# Mutating a minibinder against a bacterial DUF4262 protein

The target was a bacterial DUF4262 domain-containing protein.

Target sequence: MGHRANFVIIEDGEASAYVDGWAALGCTFAFAEGPRDAATGARGCEPTDELLPWAFAEAGYLIDHDQRVAIVFGVPDYDPQASDDGGWHAETWAAIEAGPEAFLRQIAPAWSGWTLWWDDRGTDAFADHLAERGITSIAAAPPTDRRSFERVRLDA

Starting binder sequence: MSEEEEKRERRNRRLEFLFKFLYKRLEDVIEYLDMKGAPTLTAEELEVLAEIVTKMYLVVKRLGDDMSEEIRQLVKDAVDMLMDVFEKYQ

Modelled complex:
């Protein structure tokens, strides 16, 4: 079963994108470690020059070191080995039920000085940020849905 | 309302939100497949559908008897969409 994740790291005006078939299962753990460790985790994945279409990415994050802005999305699935009935671990259910604002508040100390976004628009949110930065080196699918999703901001 | 009932209702609202999010993902994948027009699904496409459907099932199972009529209708609609997909593709 695939758990595809998509990452974008921006530094010194340059963007790099990454993809992994399994990284979604630990995506929020990596993100929680702060900007440098999360970027290192992303750079360990497979380089790509394109973003996954929104519906095809289970999770991911973008880190813009130049602006100190980061965007994360996904189902917070923390433990790939946790399966009571072939389902999610109790900690994963607790995180889902607590919601994204609780997640951002929990990780905020590792992100001091950053603006954090949880944005369910996923890779469409990444594409918008790249466009705002004038970065064209990473291809994105046209946005497919403009209806609102859950979007939470926290200035850490 | 007791603290226990308030927690359960908040949990249910979060779970219903997640189900609707997954339903939108399902719709988007199916629309992509229709626009692509290929005669068969790729392994990646099948894996993404399986991931979404599995999670929708997990959420429905978690809601159990608390599942609203709105969610019940979306489940029926999702089954209809999936049956159409499997009739159209291998």
């Amino acid at each position: 079963m695939g758990h595809r994740a998509n990452f974008v790291i921006i530094e010194d005006g340059e963007a790099s994108a990454y993809v992994d078939g399994w990284a979604a299962l630990g995506c929020t753990f990596a993100f929680a470690e702060g900007p440098r460790d999360a970027a290192t985790g992303a750079r360990g994945c497979e380089p790509t020059d394109e973003l996954l279409p929104w519906a095809f990415a289970e999770a991911g994050y973008l880190i813009d070191h130049d602006q100190r802005v980061a965007i994360v999305f996904g189902v917070p699935d923390y433990d790939p080995q946790a399966s009571d009935d072939g389902g999610w671990h109790a900690e994963t259910w607790a995180a889902i039920e607590a919601g994204p604002e609780a997640f951002l508040r929990q990780i905020a100390p590792a992100w001091s000085g950053w603006t954090l976004w949880w944005d369910d628009r996923g890779t469409d949110a990444f594409a918008d940020h790249l466009a705002e930065r004038g970065i064209t080196s990473i291809a994105a699918a046209p946005p497919t849905d403009r209806r609102s999703f859950e979007r939470v901001r926290l200035d850490a | 309302m007791s603290e226990e009932e308030e927690k359960r209702e908040r949990r249910n609202r979060r779970l219903e939100f997640l189900f609707k999010f997954l339903y939108k993902r399902l719709e988007d994948v199916i629309e992509y497949l229709d626009m692509k027009g290929a005669p068969t699904l790729t392994a990646e496409e099948l894996e993404v559908l399986a991931e979404i459907v599995t999670k929708m099932y997990l959420v429905v199972k978690r809601l159990g008897d608390d599942m609203s009529e709105e969610i019940r209708q979306l489940v029926k609609d999702a089954v209809d969409m999936l049956m159409d997909v499997f009739e159209k593709y291998q």

All structures and binding effects described here were inferred by computation, and none was measured.

## Round 1: E44M and E51S

Together, E44M and E51S left computed binding about level, and the parent sequence stayed. On binder helix 2, Met44 gave up a salt bridge to target Arg4 but lay against Arg4 and Phe56. Ser51 replaced a like-charge approach to target Glu58 with a hydrogen bond and touched Gly2. The loss and the gain may have cancelled, or both may have been small.

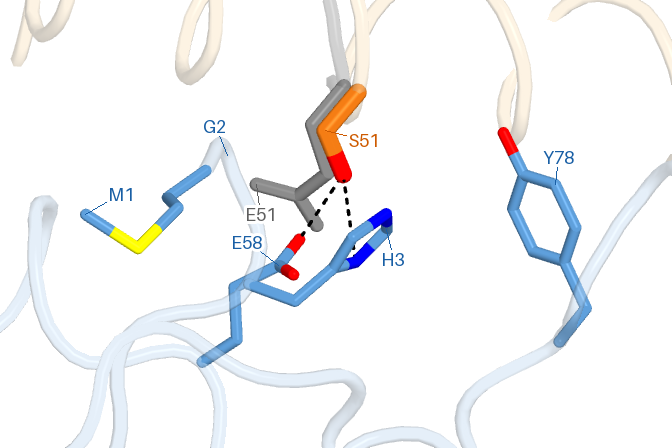
E51S near target Gly2 and Glu58, with the old side chain gray, the new one orange and target residues blue. Each close-up shows one of several predicted models, with close polar atoms joined by dashes; some don't hold up in repeat predictions, and the text doesn't count them.

## Round 2: D28H and R62M

With D28H and R62M, computed binding went down steeply. In the parent sequence, Asp28 on helix 1 touched target Trp54 and hydrogen-bonded to Thr144, while Arg62 on helix 2 met target Trp93 and paired with Glu97. The variant could not be placed reliably, and neither mutation could be singled out.

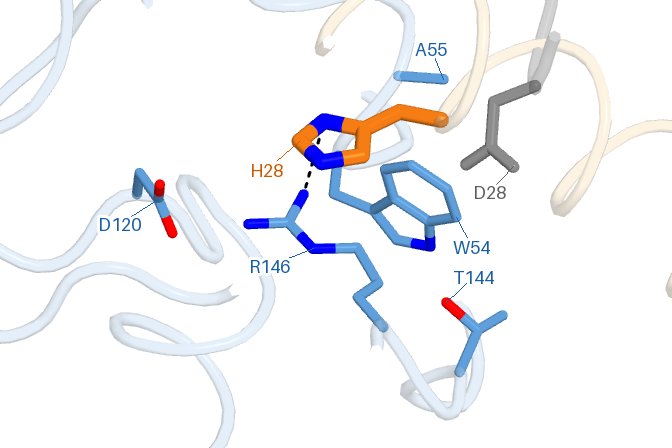
D28H with target Trp54, Thr144 and Arg146.

## Round 3: R14N

R14N was roughly equivalent by the score and was not kept. On binder helix 1, Asn14 lost the arginine's salt bridge to target Glu150 but hydrogen-bonded to the backbone of Glu97 and Ala98. Binder Arg11 also gained a salt bridge to target Glu97, so new polar contacts plausibly made up for the old one.

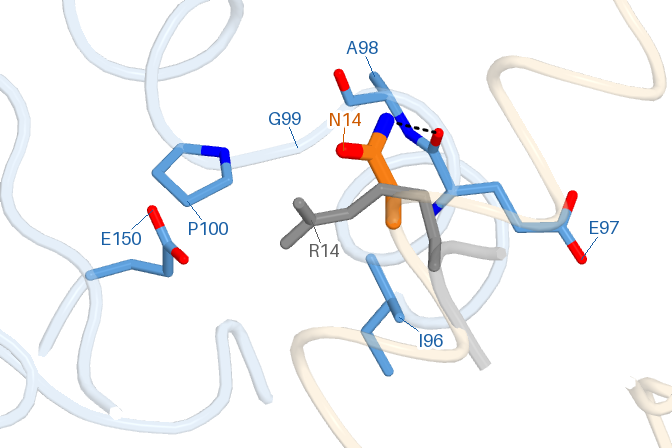
R14N among target Glu97, Ala98, Gly99 and Glu150.

## Round 4: D28L

Computed binding went down with D28L. The binder's leucine still lay against target Trp54 and also reached Arg146, but it could not hydrogen-bond to Thr144. Nonpolar contact seemed a poor substitute for a polar group here.

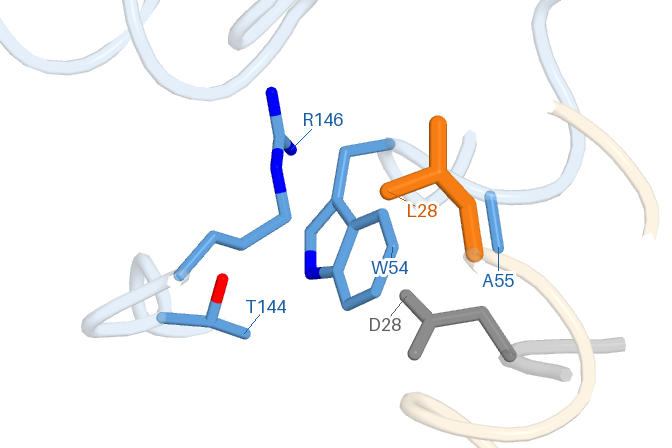
D28L beside target Trp54, Thr144 and Arg146.

## Round 5: K24F and Y32T

The pair K24F and Y32T was inferior by the score. On binder helix 1, Phe24 touched target Arg147 where the lysine had touched Phe149. Binder Thr32 still met target Phe56, though threonine offers less surface than tyrosine and suits a helix less well. Either change could have been responsible.

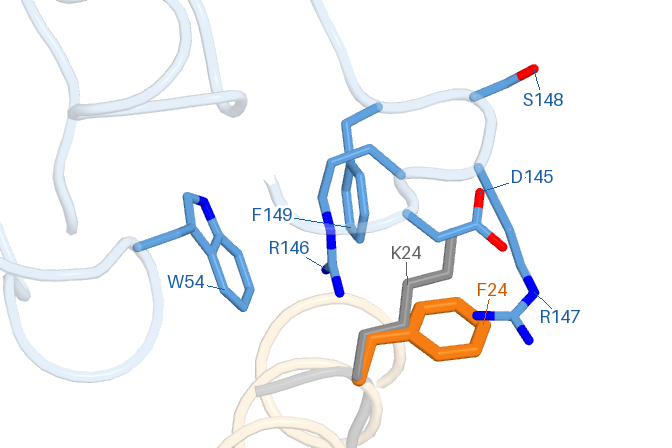
K24F with target Trp54, Arg147 and Phe149.

## Round 6: R14P

R14P sent computed binding down. Binder Pro14 stayed against target Glu97 but lost the salt bridge to Glu150. Asparagine had lost that bridge without penalty, so the likelier causes were the lack of replacement hydrogen bonds and proline's tendency to disrupt a helix.

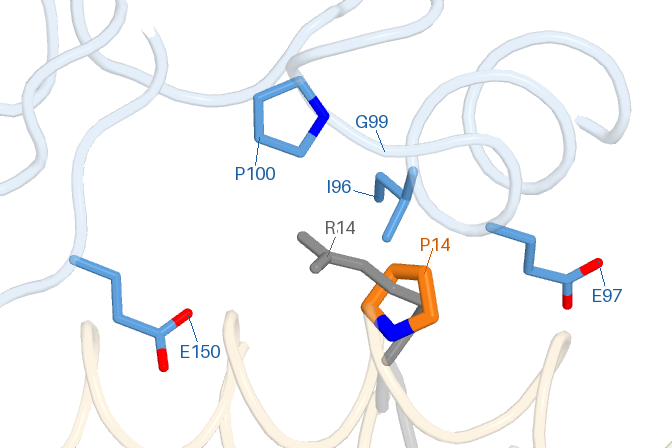
R14P near target Glu97 and Glu150.

## Round 7: E51P and L58K

Combining E51P with L58K gave a design inferior by the score. Binder Pro51 touched target Gly2 and removed the like charge near Glu58, but put a proline inside helix 2. Binder Lys58 kept the leucine's contacts with target Gly87, Trp88 and Trp93 and added Gly86. Helix strain or the cost of partly burying a charge could explain the decline.

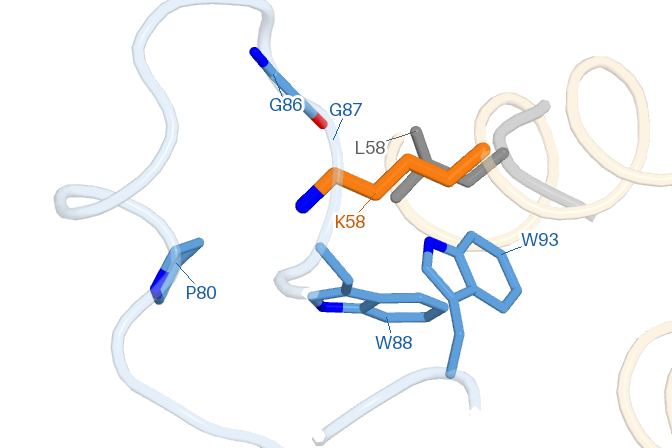
L58K against target Gly86, Gly87, Trp88 and Trp93.

## Round 8: K55I

After K55I, computed binding went far down. Lys55 on binder helix 2 had formed a salt bridge with target Glu58 while resting against Trp88. Isoleucine has neither the charge nor the reach for that double role, which may be why no dependable binding arrangement emerged.

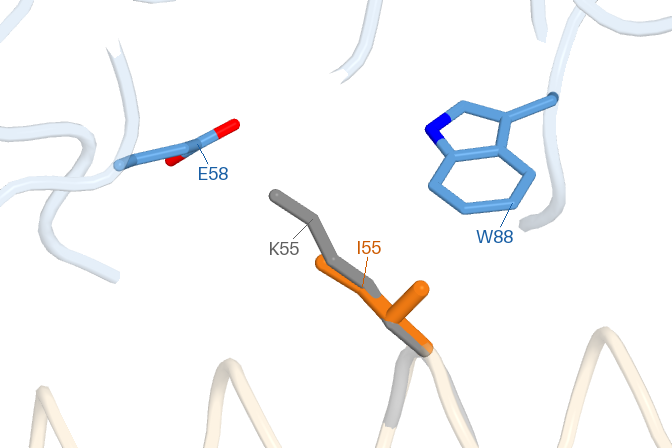
K55I laid onto the parent's pose, with target Glu58 and Trp88.

## Round 9: R25A

R25A proved greatly inferior by the score. Arg25 on binder helix 1 had lain against target Trp54 and hydrogen-bonded to the backbone of Ala55. Alanine's methyl group could hardly replace either interaction, and the binder's placement became uncertain, suggesting that the arginine was an anchor.

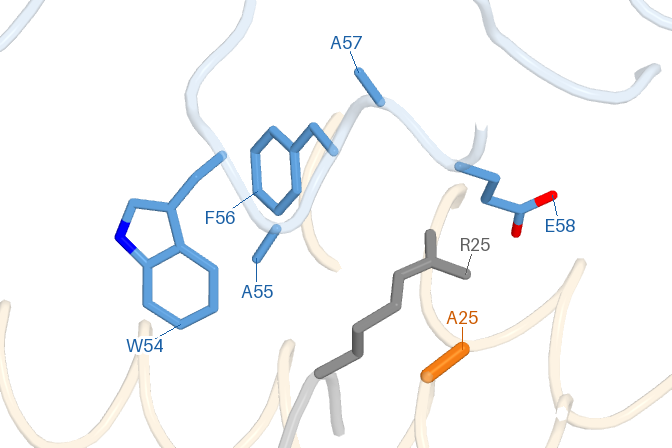
R25A beside target Trp54, Ala55 and Phe56.

## Round 10: E51M

E51M made little difference to computed binding and was not carried forward. Binder Met51 touched target Gly2 and His3, and the like-charge approach to Glu58 disappeared. As in round 1, removing that apparent repulsion brought no net gain, so it was probably a minor liability.

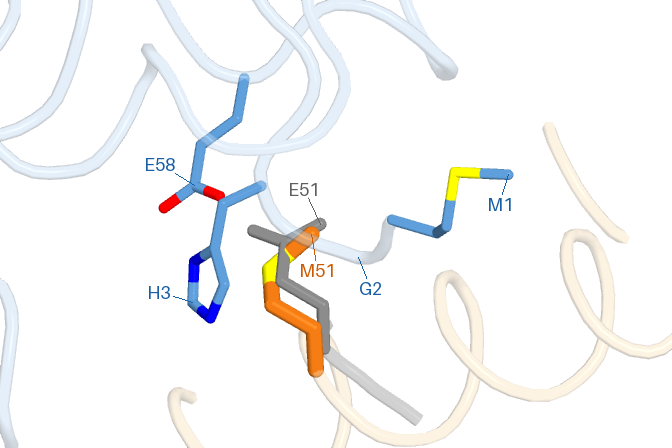
E51M with target Gly2, His3 and Glu58.

## Round 11: R14W

R14W drove computed binding sharply down. The binder's arginine had contacted target Glu97 and Glu150, whereas the variant yielded no trustworthy complex. Since the small, polar asparagine had been tolerated, a rigid indole was perhaps too bulky or too nonpolar for this acidic patch.

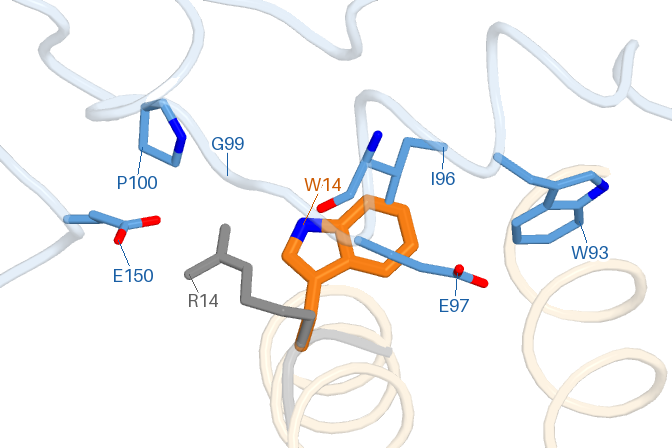
R14W laid onto the parent's pose, near target Ile96, Glu97 and Glu150.

## Round 12: L15N and K55L

By the score, L15N with K55L was inferior to the parent sequence. On binder helix 1, Asn15 lost the leucine's contact with target Trp93 and found no consistent partner. Binder Leu55 met target His3 and Tyr78 in place of Glu58 and Trp88. A hydrophobic contact and a salt bridge thus went together, and their costs could not be separated.

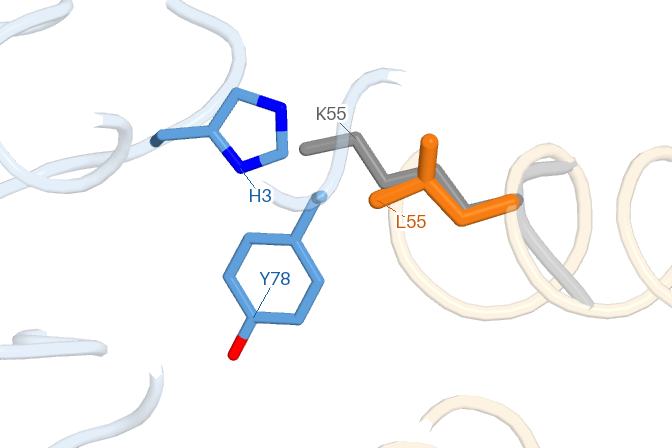
K55L with target His3 and Tyr78, the old binder laid onto the new pose.

## Round 13: D28N

Computed binding went down for D28N. Although nearly the same shape as aspartate, binder Asn28 lost the hydrogen bond to target Thr144 and kept only Trp54. The binder also shifted, bringing its Leu15, Phe17 and Phe21 against target Tyr78, Val75 and Gly74, respectively. Contact with target Thr144 may have helped hold helix 1 in register.

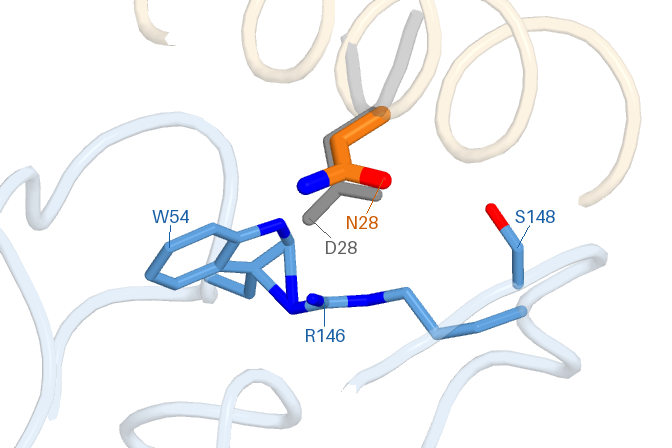
D28N with target Trp54, Arg146 and Ser148, the old binder laid onto the new pose.

## Round 14: F17K

With F17K, computed binding went up, and the variant became the parent sequence. Phe17 on binder helix 1 had set a nonpolar ring against target Glu150. Lysine formed a salt bridge there instead, a natural match for a carboxylate and the likely source of the gain. Binder Arg14 also picked up contact with target Gly99, and binder Lys55 settled against target Glu58.

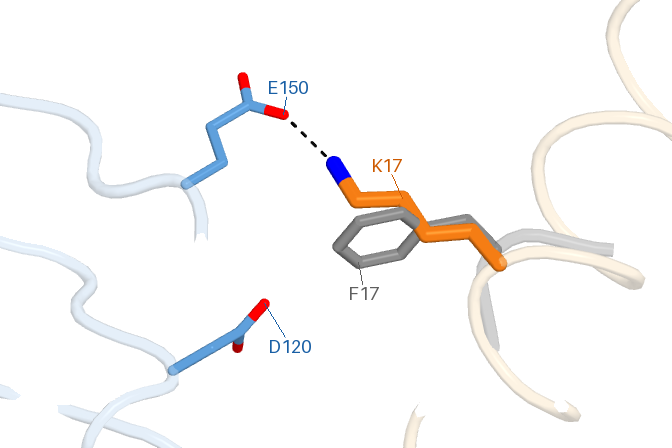
F17K near target Asp120 and Glu150.

## Round 15: V29W

V29W was far inferior to the new parent sequence by the score. Val29 on binder helix 1 had fitted against target Ala55 and Phe56. Tryptophan probably needed more room than that spot allowed, although the complex was too uncertain to confirm a clash.

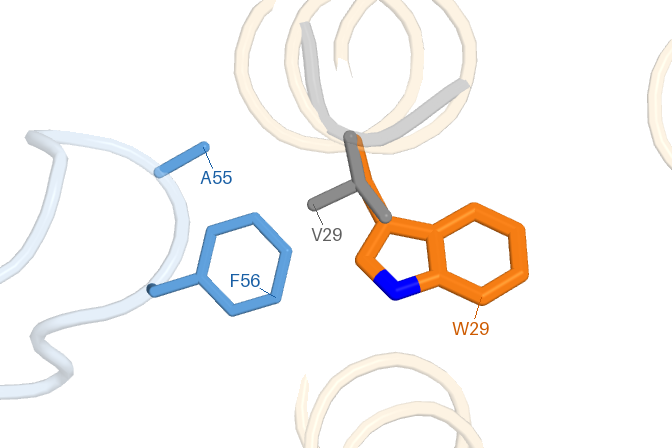
V29W laid onto the parent's pose, beside target Ala55 and Phe56.

## Round 16: K55W

K55W took computed binding a long way down. The binder's lysine had touched target Glu58 and Trp88, and the variant had no well-defined position on the target. Tryptophan, like isoleucine and leucine, could not form the salt bridge to target Glu58, which pointed to a need for positive charge.

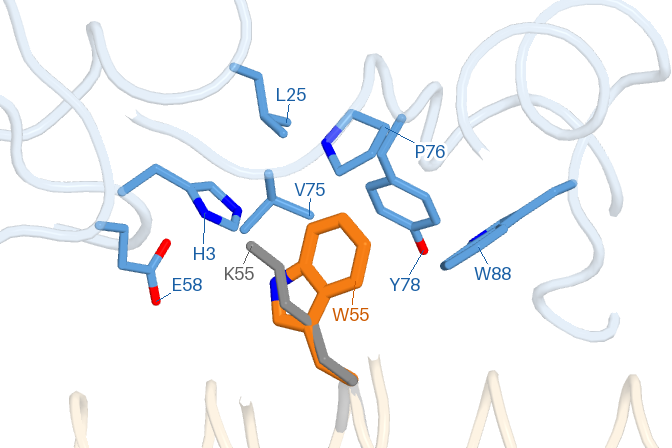
K55W among target His3, Glu58, Tyr78 and Trp88.

## Round 17: D28Q and E47D

D28Q with E47D was superior by the score, and both joined F17K in the parent sequence. Binder Gln28 lay against target Trp54 and Thr144, giving up the aspartate's hydrogen bond and a salt bridge it had by then formed with target Arg146. Unlike leucine and asparagine, it kept in touch with that threonine.

On helix 2, binder Asp47 retained the contact with target Met1 and the salt bridge to Arg4, adding a hydrogen bond to the Met1 backbone and contact with Gly2. Binder Ala50 also reached target Met1. A closer fit to the target's N-terminus may have helped, but neither mutation was tested alone.

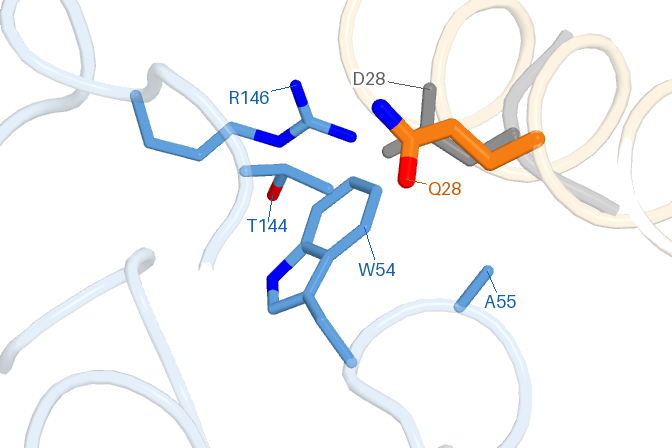
D28Q with target Trp54, Thr144 and Arg146.

## Round 18: K24E and R25K

When K24E and R25K were added, computed binding went down. Binder Glu24 kept its contact with target Trp54 and gained hydrogen bonds to Ser148. Binder Lys25 bonded to the backbone of target Trp54 and Ala57 instead of Ala55. On helix 2, binder Glu45 lost target Phe56, and binder Asp47 lost target Gly2 and the Arg4 salt bridge. These distant losses may have outweighed the local gains.

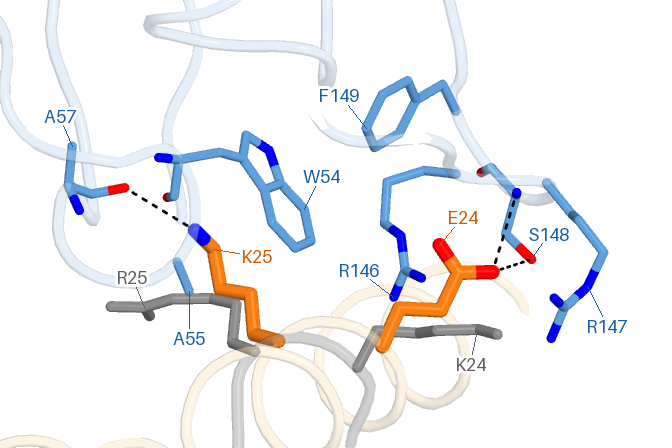
R25K and K24E with target Trp54, Ala55, Ala57 and Ser148.

## The resulting design

The best design came from round 17 and carried F17K, D28Q and E47D. Its computed binding was far above that of the starting design, and its interface was predicted with confidence.

Final binder sequence: MSEEEEKRERRNRRLEKLFKFLYKRLEQVIEYLDMKGAPTLTAEELDVLAEIVTKMYLVVKRLGDDMSEEIRQLVKDAVDMLMDVFEKYQ

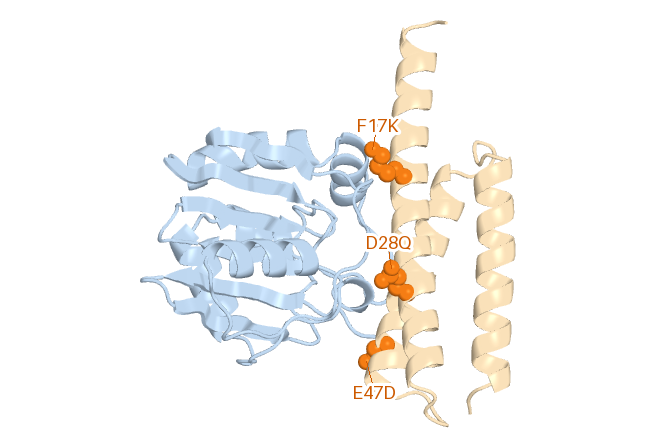
The final complex, with the target pale blue, the binder pale orange and the side chains changed from the start as orange spheres.

## What this target wants from a binder

The predictions favored positive side chains facing the target's glutamates: binder Lys17 at target Glu150, and binder Lys55 at target Glu58. Binder Arg62 paired similarly with target Glu97, though it was never changed alone.

Along target Trp54, Ala55 and Phe56, they favored binder Arg25 with its backbone hydrogen bond and a compact Val29, flanked by the aromatic Phe21 and Tyr32. Binder Leu15, Leu18 and Leu58 covered target Trp88 and Trp93, although their individual contributions were not isolated. The preferred combination also had a polar residue at binder position 28 that reached target Thr144, and a short acidic one at binder position 47 against target Met1 and Arg4.

Binder position 14 accepted arginine or asparagine, and position 51 tolerated methionine or, alongside E44M, serine. The predictions argued against tryptophan at binder positions 14 and 29, hydrophobic replacements for Lys55, truncation of Arg25, leucine or asparagine at position 28, and proline within the interface helices. Extra contacts alone were a poor guide, since several variants gained them while computed binding went down.